User: The target is a VOC domain-containing protein from Actinomycetes.

Target sequence: MTTSAMPPDVSGFGRVTQIAWVTDDLDATEAMLSAVFGVKKWTRIPDVHFGPETCTYRGAPADFTATIALSYLDDMQLELILPVSGTSIYTEFLERNSAGLHHVCVEPPDLDVALDHATSQGMEVVQDGVMPGGMRFAYLSAPAAALPYMELVFVPPEIRAFYDYIKNEQA

Starting binder: QDEREERRELIQEKFQKLLKAAREAKEEGKGGEDAEKKRELYEEYIEKYFYELRKQFKDKEDQRQLDFFKQLLLALFR

Predicted structure:
């Protein structure tokens, strides 16, 4: 690695670090992706709350819960999202599909700069927030360009350590 | 302002310490009955630890952070 901070990849967003699905049957989706990718373990975080104090859904305070399942294929995080309650872009997705690939995620070196750039290019922030402990996320949509949702995140060191634990369990 | 940052740093330090201990406990417990008993003891320890730690914080944001970090740690053992 370098002795100084490196700029992100050529996109200014960094590399894709996560691929994520939204599902209405977490057991089935876990089983299929485990069989396909050969991953050994999924870590489920049940009933994660995205509350109105710090999270937004389409311009309004958010109030939804989802179970999040995480695993890794090498350095690529695999995320499964099972909506539990409340309205979100995840429930919108399931109203149009039964299950499927929902978004890719990048970790830009400066989240605000990346968001300004993405919106200047015509993408729209449709869901965003701050989780307890300082993890920030924002979902961008560009339906006229036929792109999937893109999630931009900032991962604080404690959440990184949690993710590294999960990744290392695949080894 | 500075006091809030210090409290947040304390919570972060405790989380990292417990995460490291969780990894070590799982590695020592591989292999049958001892692994399951050790997992149960660690889960009980996490519950007791966060119960006592939560009493030290009256700010709702600090409490939400503790609750979320506890949720993450417990998820590693389920």
């Amino acid at each position: 690695m370098t002795t100084s901070a490196m700029p992100p990849d050529v996109s200014g967003f960094g590399r894709v670090t996560q691929i994520a699905w939204v599902t209405d049957d977490l057991d089935a989706t876990e089983a299929m992706l485990s069989a396909v990718f050969g991953v050994k373990k999924w870590t489920r975080i049940p009933d994660v709350h995205f509350g109105p104090e710090t999270c937004t859904y389409r311009g309004a305070p958010a109030d939804f819960t989802a179970t999040i399942a995480l695993s890794y294929l090498d350095d690529m995080q695999l995320e499964l999202i099972l909506p539990v309650s409340g309205t979100s872009i995840y429930t919108e997705f399931l109203e149009r599909n039964s299950a499927g690939l929902h978004h890719v995620c990048v970790e830009p070196p400066d989240l605000d700069v990346a968001l300004d750039h993405a919106t200047s290019q015509g993408m729209e922030v449709v869901q965003d927030g701050v989780m307890p402990g300082g993890m920030r996320f924002a979902y961008l949509s560009a339906p006229a360009a036929a792109l999937p949702y893109m999630e931009l995140v900032f991962v604080p060191p404690e959440i990184r350590a949690f993710y590294d634990y999960i990744k290392n369990e695949q080894a | 302002q500075d006091e809030r940052e210090e409290r947040r740093e304390l919570i972060q330090e405790k989380f990292q310490k417990l995460l490291k201990a969780a990894r070590e406990a799982k590695e020592e417990g591989k292999g049958g009955e001892d692994a399951e008993k050790k997992r149960e003891l660690y889960e009980e320890y996490i519950e007791k630890y966060f119960y006592e730690l939560r009493k030290q914080f009256k700010d709702k944001e600090d409490q939400r952070q503790l609750d979320f970090f506890k949720q993450l740690l417990l998820a590693l053992f389920r």

Advisor: All structures and binding effects discussed here are computed predictions, not laboratory measurements.

User: The first trial changes the binder with F15L and L76N. Is the effect on affinity enhancing, neutral or detrimental?

Advisor: Strongly detrimental, by prediction, so the start remains the running best. F15, in helix 1, lies against target E158, and L76, in helix 3, against target F162 and Y165. The variant has no reliable pose, perhaps because a smaller side chain and a polar one remove hydrophobic cover.

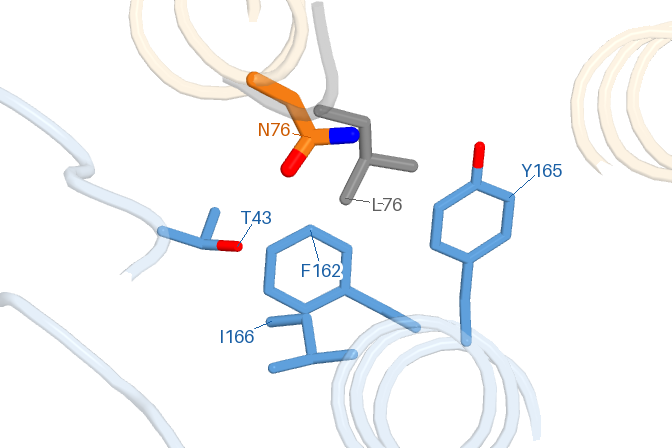
L76N overlaid on the earlier pose near target F162 and Y165, with the old side chain gray, the new orange and target residues blue. The close-ups each come from a single predicted structure, whose polar contacts are dashed; the text counts only contacts that most of the models share.

User: Are K26E and R64L likely to reinforce the interaction?

Advisor: No, they likely undermine it. K26 forms a salt bridge with target E169, despite sitting near the positive target K41. E26 hydrogen-bonds to target Y165 but faces E169 with a like charge, a plausible cost. L64 keeps arginine's contact with target P132.

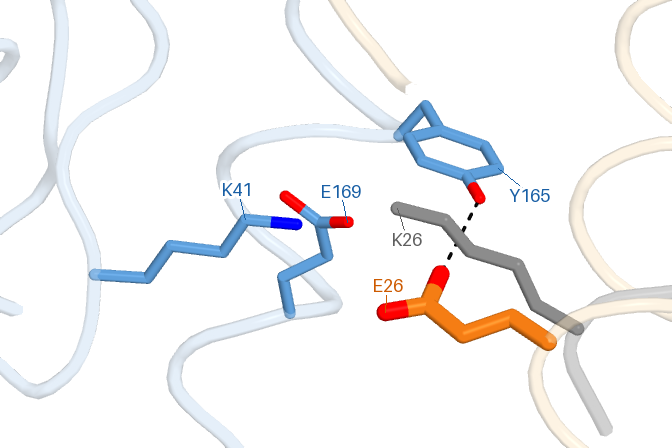
K26E with target K41, Y165 and E169.

User: Do R23K and F69Y weaken the interaction?

Advisor: No, it is predicted to tighten greatly, and this becomes the running best. K23 rests on target Y165 as arginine does. Y69, in helix 3, stays against target E158 and adds a hydrogen bond to it, while binder Q12 gains one to the backbone of target G133. The new hydroxyl may explain the gain, though it is not tested alone.

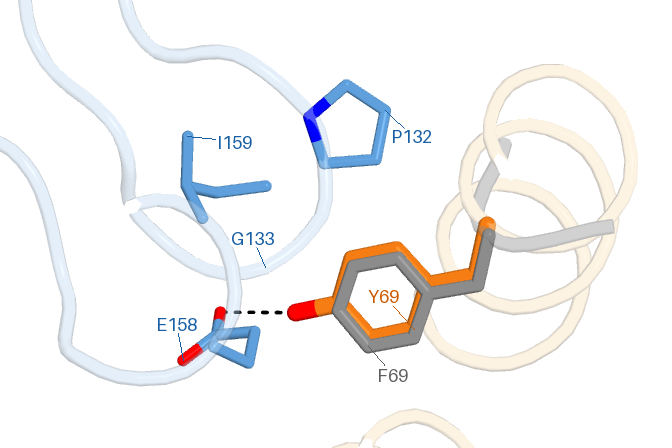
F69Y with target G133, E158 and I159.

User: Will a variant with Q12S, F68Y, L72M and R78F bind worse?

Advisor: No, about equally in the model, so the running best stands. S12 keeps a hydrogen bond to target E158 but loses the one to G133. Y68 adds target V48 to its contacts with M131 and P132, and M72 trades target I45 for I159 while retaining F162. Neither residue at 78 has a steady contact. Gains and losses may cancel.

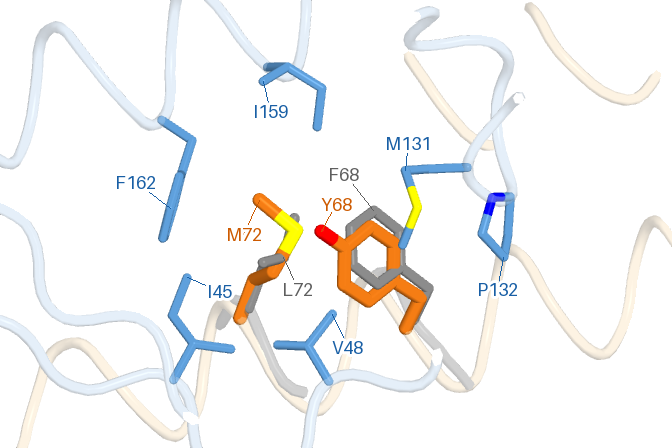
F68Y and L72M with target I45, V48, M131 and F162.

User: How would you classify L19F with L72V?

Advisor: As strongly detrimental to predicted affinity. L19, in helix 1, spans target A161, F162 and Y165, whereas F19 misses Y165. L72 bridges target I45 and F162, but the shorter valine reaches only F162. Leucine's shape seems to suit both sites better.

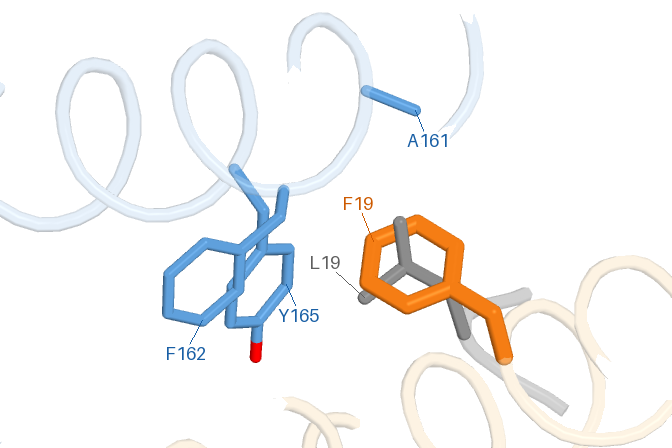
L19F with target A161, F162 and Y165.

User: Is binding likely to be reinforced by R8D, F15L, R64I and L72F?

Advisor: No, it is likely to be badly undermined, and no dependable pose emerges. In the running best, R8 grazes target G133, F15 covers target E158 and F162, R64 meets target E53 and P132, and L72 sits between target I45 and F162. Shrinking 15 while enlarging 72 could spoil the fit around F162.

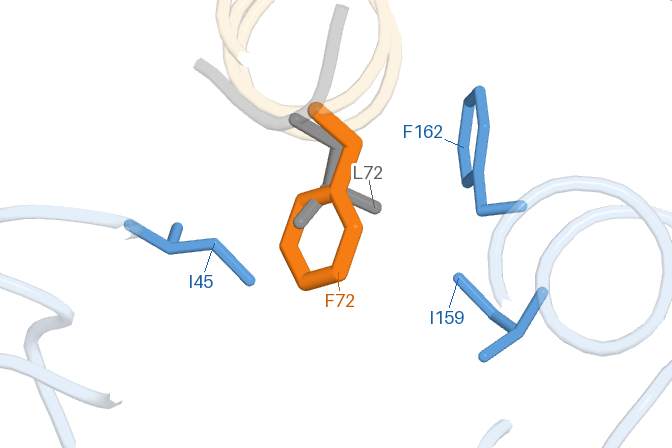
L72F with target I45, I159 and F162.

User: Do R8F, F15L, F68V and Y69E weaken the interaction?

Advisor: Yes, severely in the prediction, which cannot place the binder with confidence. Three aromatic rings disappear, including F68's over target M131 and P132. Glutamate at 69 would also put a negative charge beside target E158, where tyrosine offers a hydrogen bond.

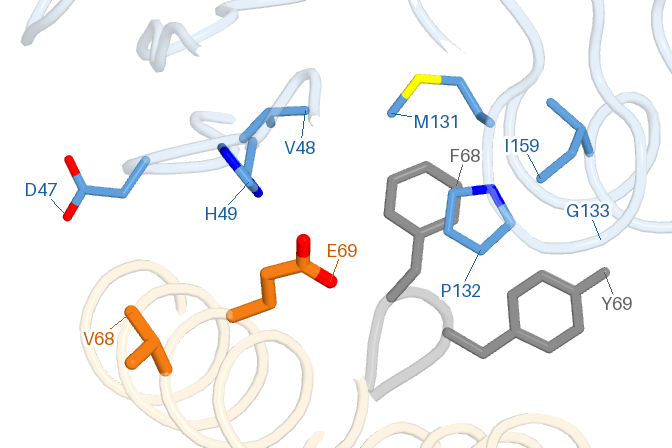
Y69E and F68V overlaid on the earlier pose near target M131, P132 and G133.

User: Will the variant with Q12G, K20Q, L76A and R78D bind worse?

Advisor: No, it is predicted to bind better and becomes the running best. G12 gives up glutamine's hydrogen bonds, but binder R8 now bonds to the backbone of target G133. A76 loses target I166, keeps F162 and Y165, and adds a backbone hydrogen bond to Y165. D78, in the terminal loop, gains a backbone hydrogen bond to target K41, while position 20 still has no steady contact. Smaller side chains may let the binder settle closer, but no one change can take the credit.

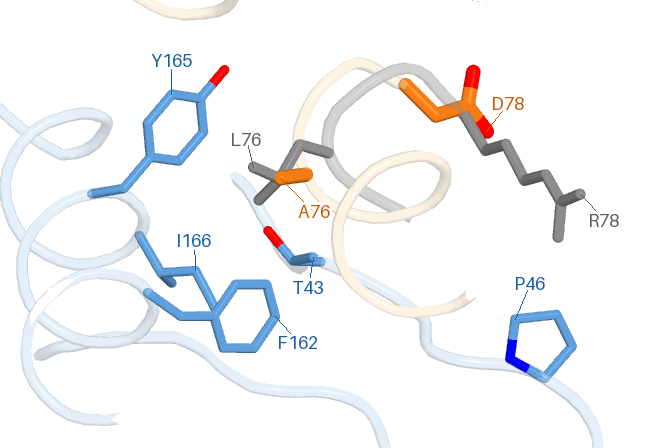
L76A and R78D with target T43, F162, Y165 and I166.

User: Are F15W and A75G enhancing, neutral or detrimental?

Advisor: Highly detrimental, as computed, with no trustworthy pose. Tryptophan may be too bulky for F15's place against target E158 and F162. Glycine removes the methyl that touches target I45 and may loosen helix 3.

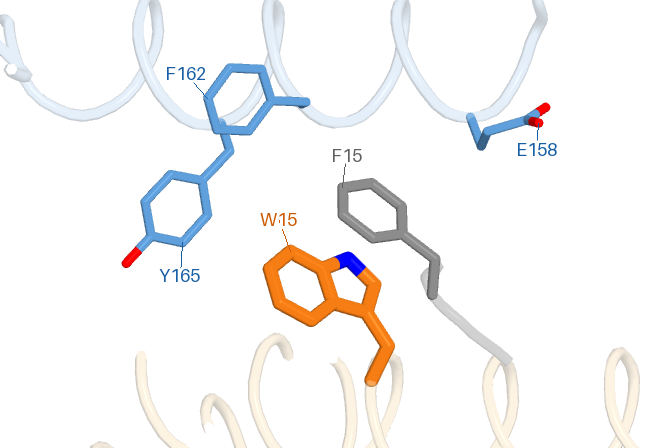
F15W overlaid on the earlier pose near target E158, F162 and Y165.

User: Are K26M and L72V likely to strengthen the interaction?

Advisor: No, they likely weaken it greatly. Uncharged M26 loses the salt bridge to target E169 and finds no lasting partner. V72 again falls short of target I45, and the hydrogen bonds from binder R8 to target G133 and binder A76 to target Y165 vanish.

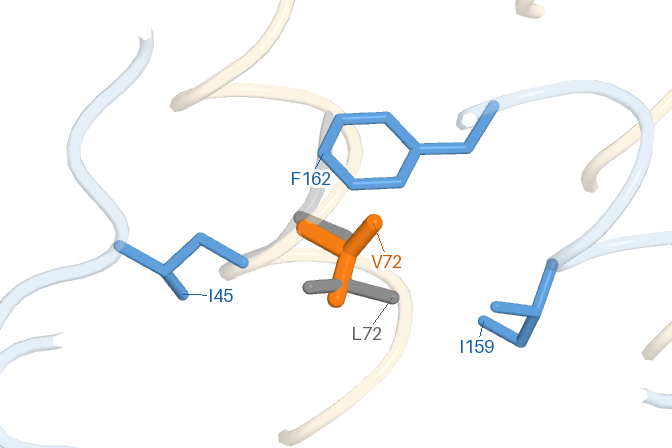
L72V with target I45, I159 and F162.

User: Do R64Y and A76S weaken binding?

Advisor: Yes, the predicted loss is large. Y64 keeps target P132 but loses E53, an acidic neighbour that probably suits arginine. S76 retains alanine's contacts, though its hydroxyl may sit poorly against target F162. These modest shifts do not fully explain the drop.

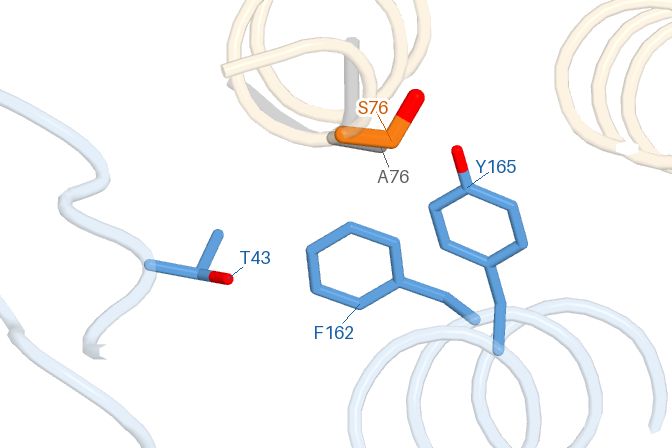
A76S with target T43, F162 and Y165.

User: Will R8T, R64M, F68I and L72W make it bind worse?

Advisor: Yes, far worse by prediction, and the pose is unresolved. Threonine cannot reproduce R8's salt bridge with target E158, and methionine removes the charge near target E53. Isoleucine replaces the ring over target M131 and P132, while tryptophan may crowd target I45 and F162.

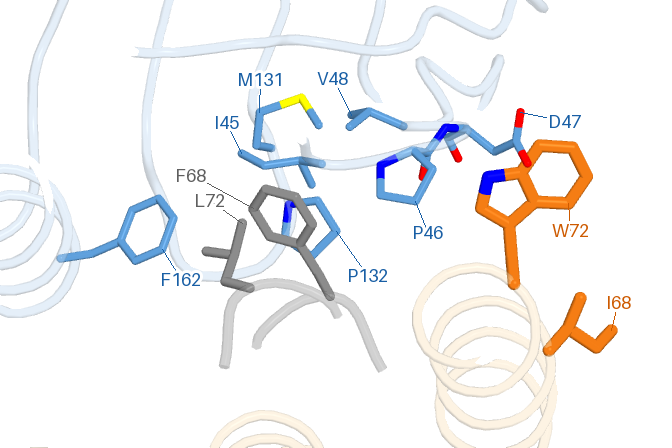
L72W and F68I overlaid on the earlier pose near target I45, M131, P132 and F162.

User: How do K26I and Y69F affect affinity?

Advisor: The modelled effect is detrimental. I26 loses the salt bridge to target E169. F69 still touches target G133 and E158, but loses I159 and the hydrogen bond to E158. That fits a useful role for the hydroxyl, although either change could be responsible.

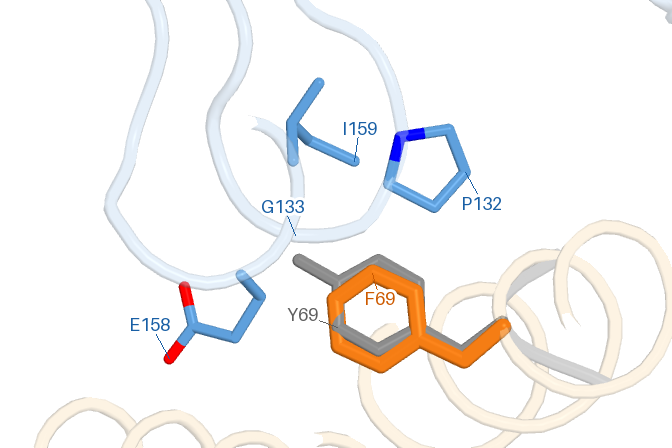
Y69F with target G133, E158 and I159.

User: Are R8F, K23I, K26R and Q65R likely to reinforce binding?

Advisor: No, a steep decline is likely. F8 only brushes target E158, losing both that salt bridge and the hydrogen bond to target G133. I23 stays on target Y165, R26 keeps the bridge to target E169 and adds a hydrogen bond to Y165, and R65 stays on target P132 and G133. Position 8 is therefore the leading suspect.

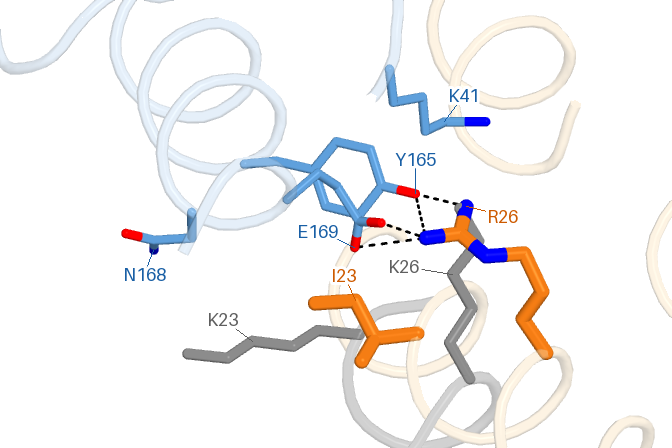
K26R and K23I with target K41, Y165 and E169.

User: Do A22L, K26L, Q65R and F68R weaken the interaction?

Advisor: Yes, sharply in the model, leaving no credible pose. Leucine may crowd target Y165 where A22 fits, and L26 cannot pair with target E169. The two arginines would bring charge to the largely nonpolar target loop around P132, where Q65 and F68 lie.

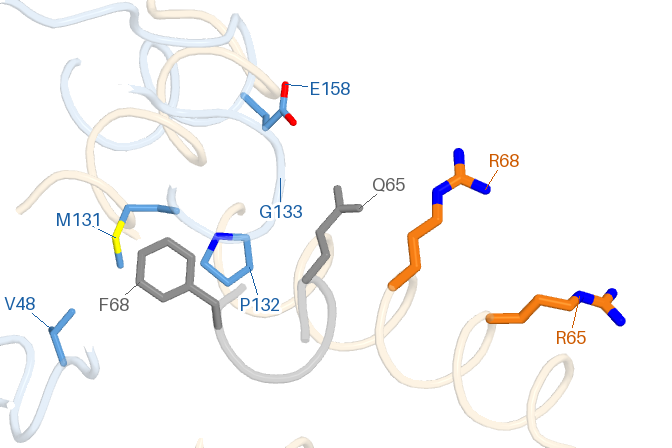
Q65R and F68R overlaid on the earlier pose near target M131, P132 and G133.

User: Is a variant with R8K, Y69Q, L72N and D78E going to bind worse?

Advisor: Yes, it is expected to bind much worse, and its placement is uncertain. K8 and E78 preserve the charges near target E158 and K41. The likelier problems are Q69, which removes the ring against target E158 and I159, and N72, which puts a polar amide between target I45 and F162.

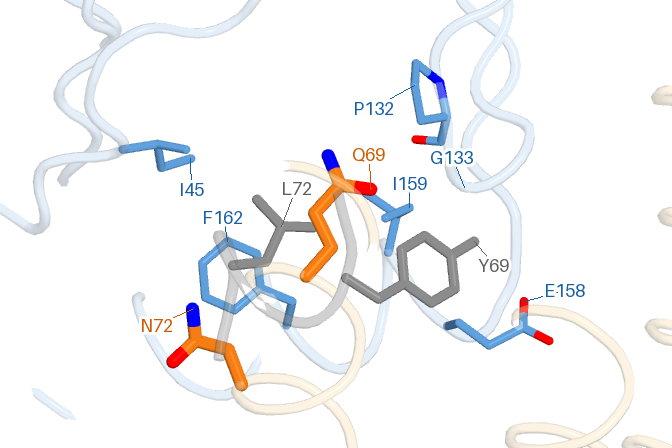
Y69Q and L72N with target I45, E158, I159 and F162.

User: How would you classify Q16N with L72P?

Advisor: As very detrimental, with no convincing pose predicted. Asparagine may not match Q16's reach to target E158 and A161. Proline probably disrupts helix 3 as well as removing leucine's packing against target I45 and F162.

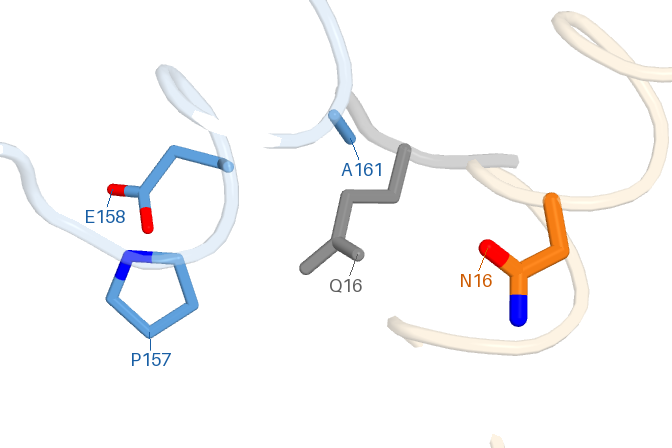
Q16N overlaid on the earlier pose near target P157, E158 and A161.

User: Which design is best overall, and what does this target want?

Advisor: The best carries R23K and F69Y, followed by Q12G, K20Q, L76A and R78D. It has a confidently modelled interface and is predicted to bind far better than the start.

Final binder: QDEREERRELIGEKFQKLLQAAKEAKEEGKGGEDAEKKRELYEEYIEKYFYELRKQFKDKEDQRQLDFYKQLLLAAFD

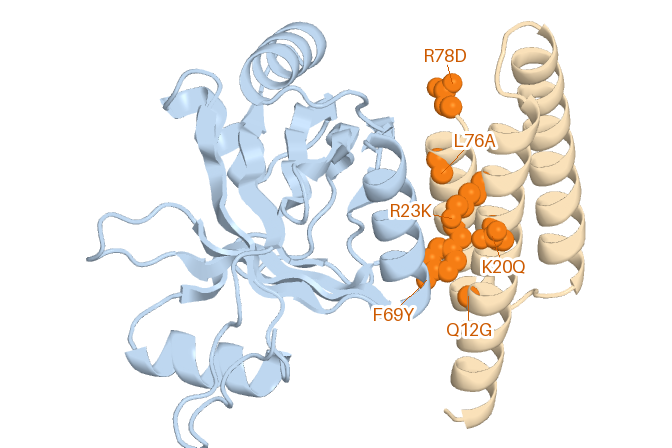
The final complex, with the target pale blue, the binder pale orange and side chains that differ from the start as orange spheres.

Since changes always come in groups, individual preferences are inferences. The predictions favor closely fitted hydrophobic side chains around target F162 and Y165: binder F15, L19, A22 and A76. They favor leucine, or perhaps methionine, at binder 72, A75 against target I45, and an aromatic ring at binder 68 over target M131 and P132.

Around that core, they favor binder Y69 and R8 engaging target E158, K26 pairing with target E169, R64 near target E53, and the backbone of D78 bonding to target K41. They argue against resizing F15, placing short, bulky or polar residues or proline at 72, removing the positive charges at 8, 26 and 64, and putting acids beside target E158 or E169.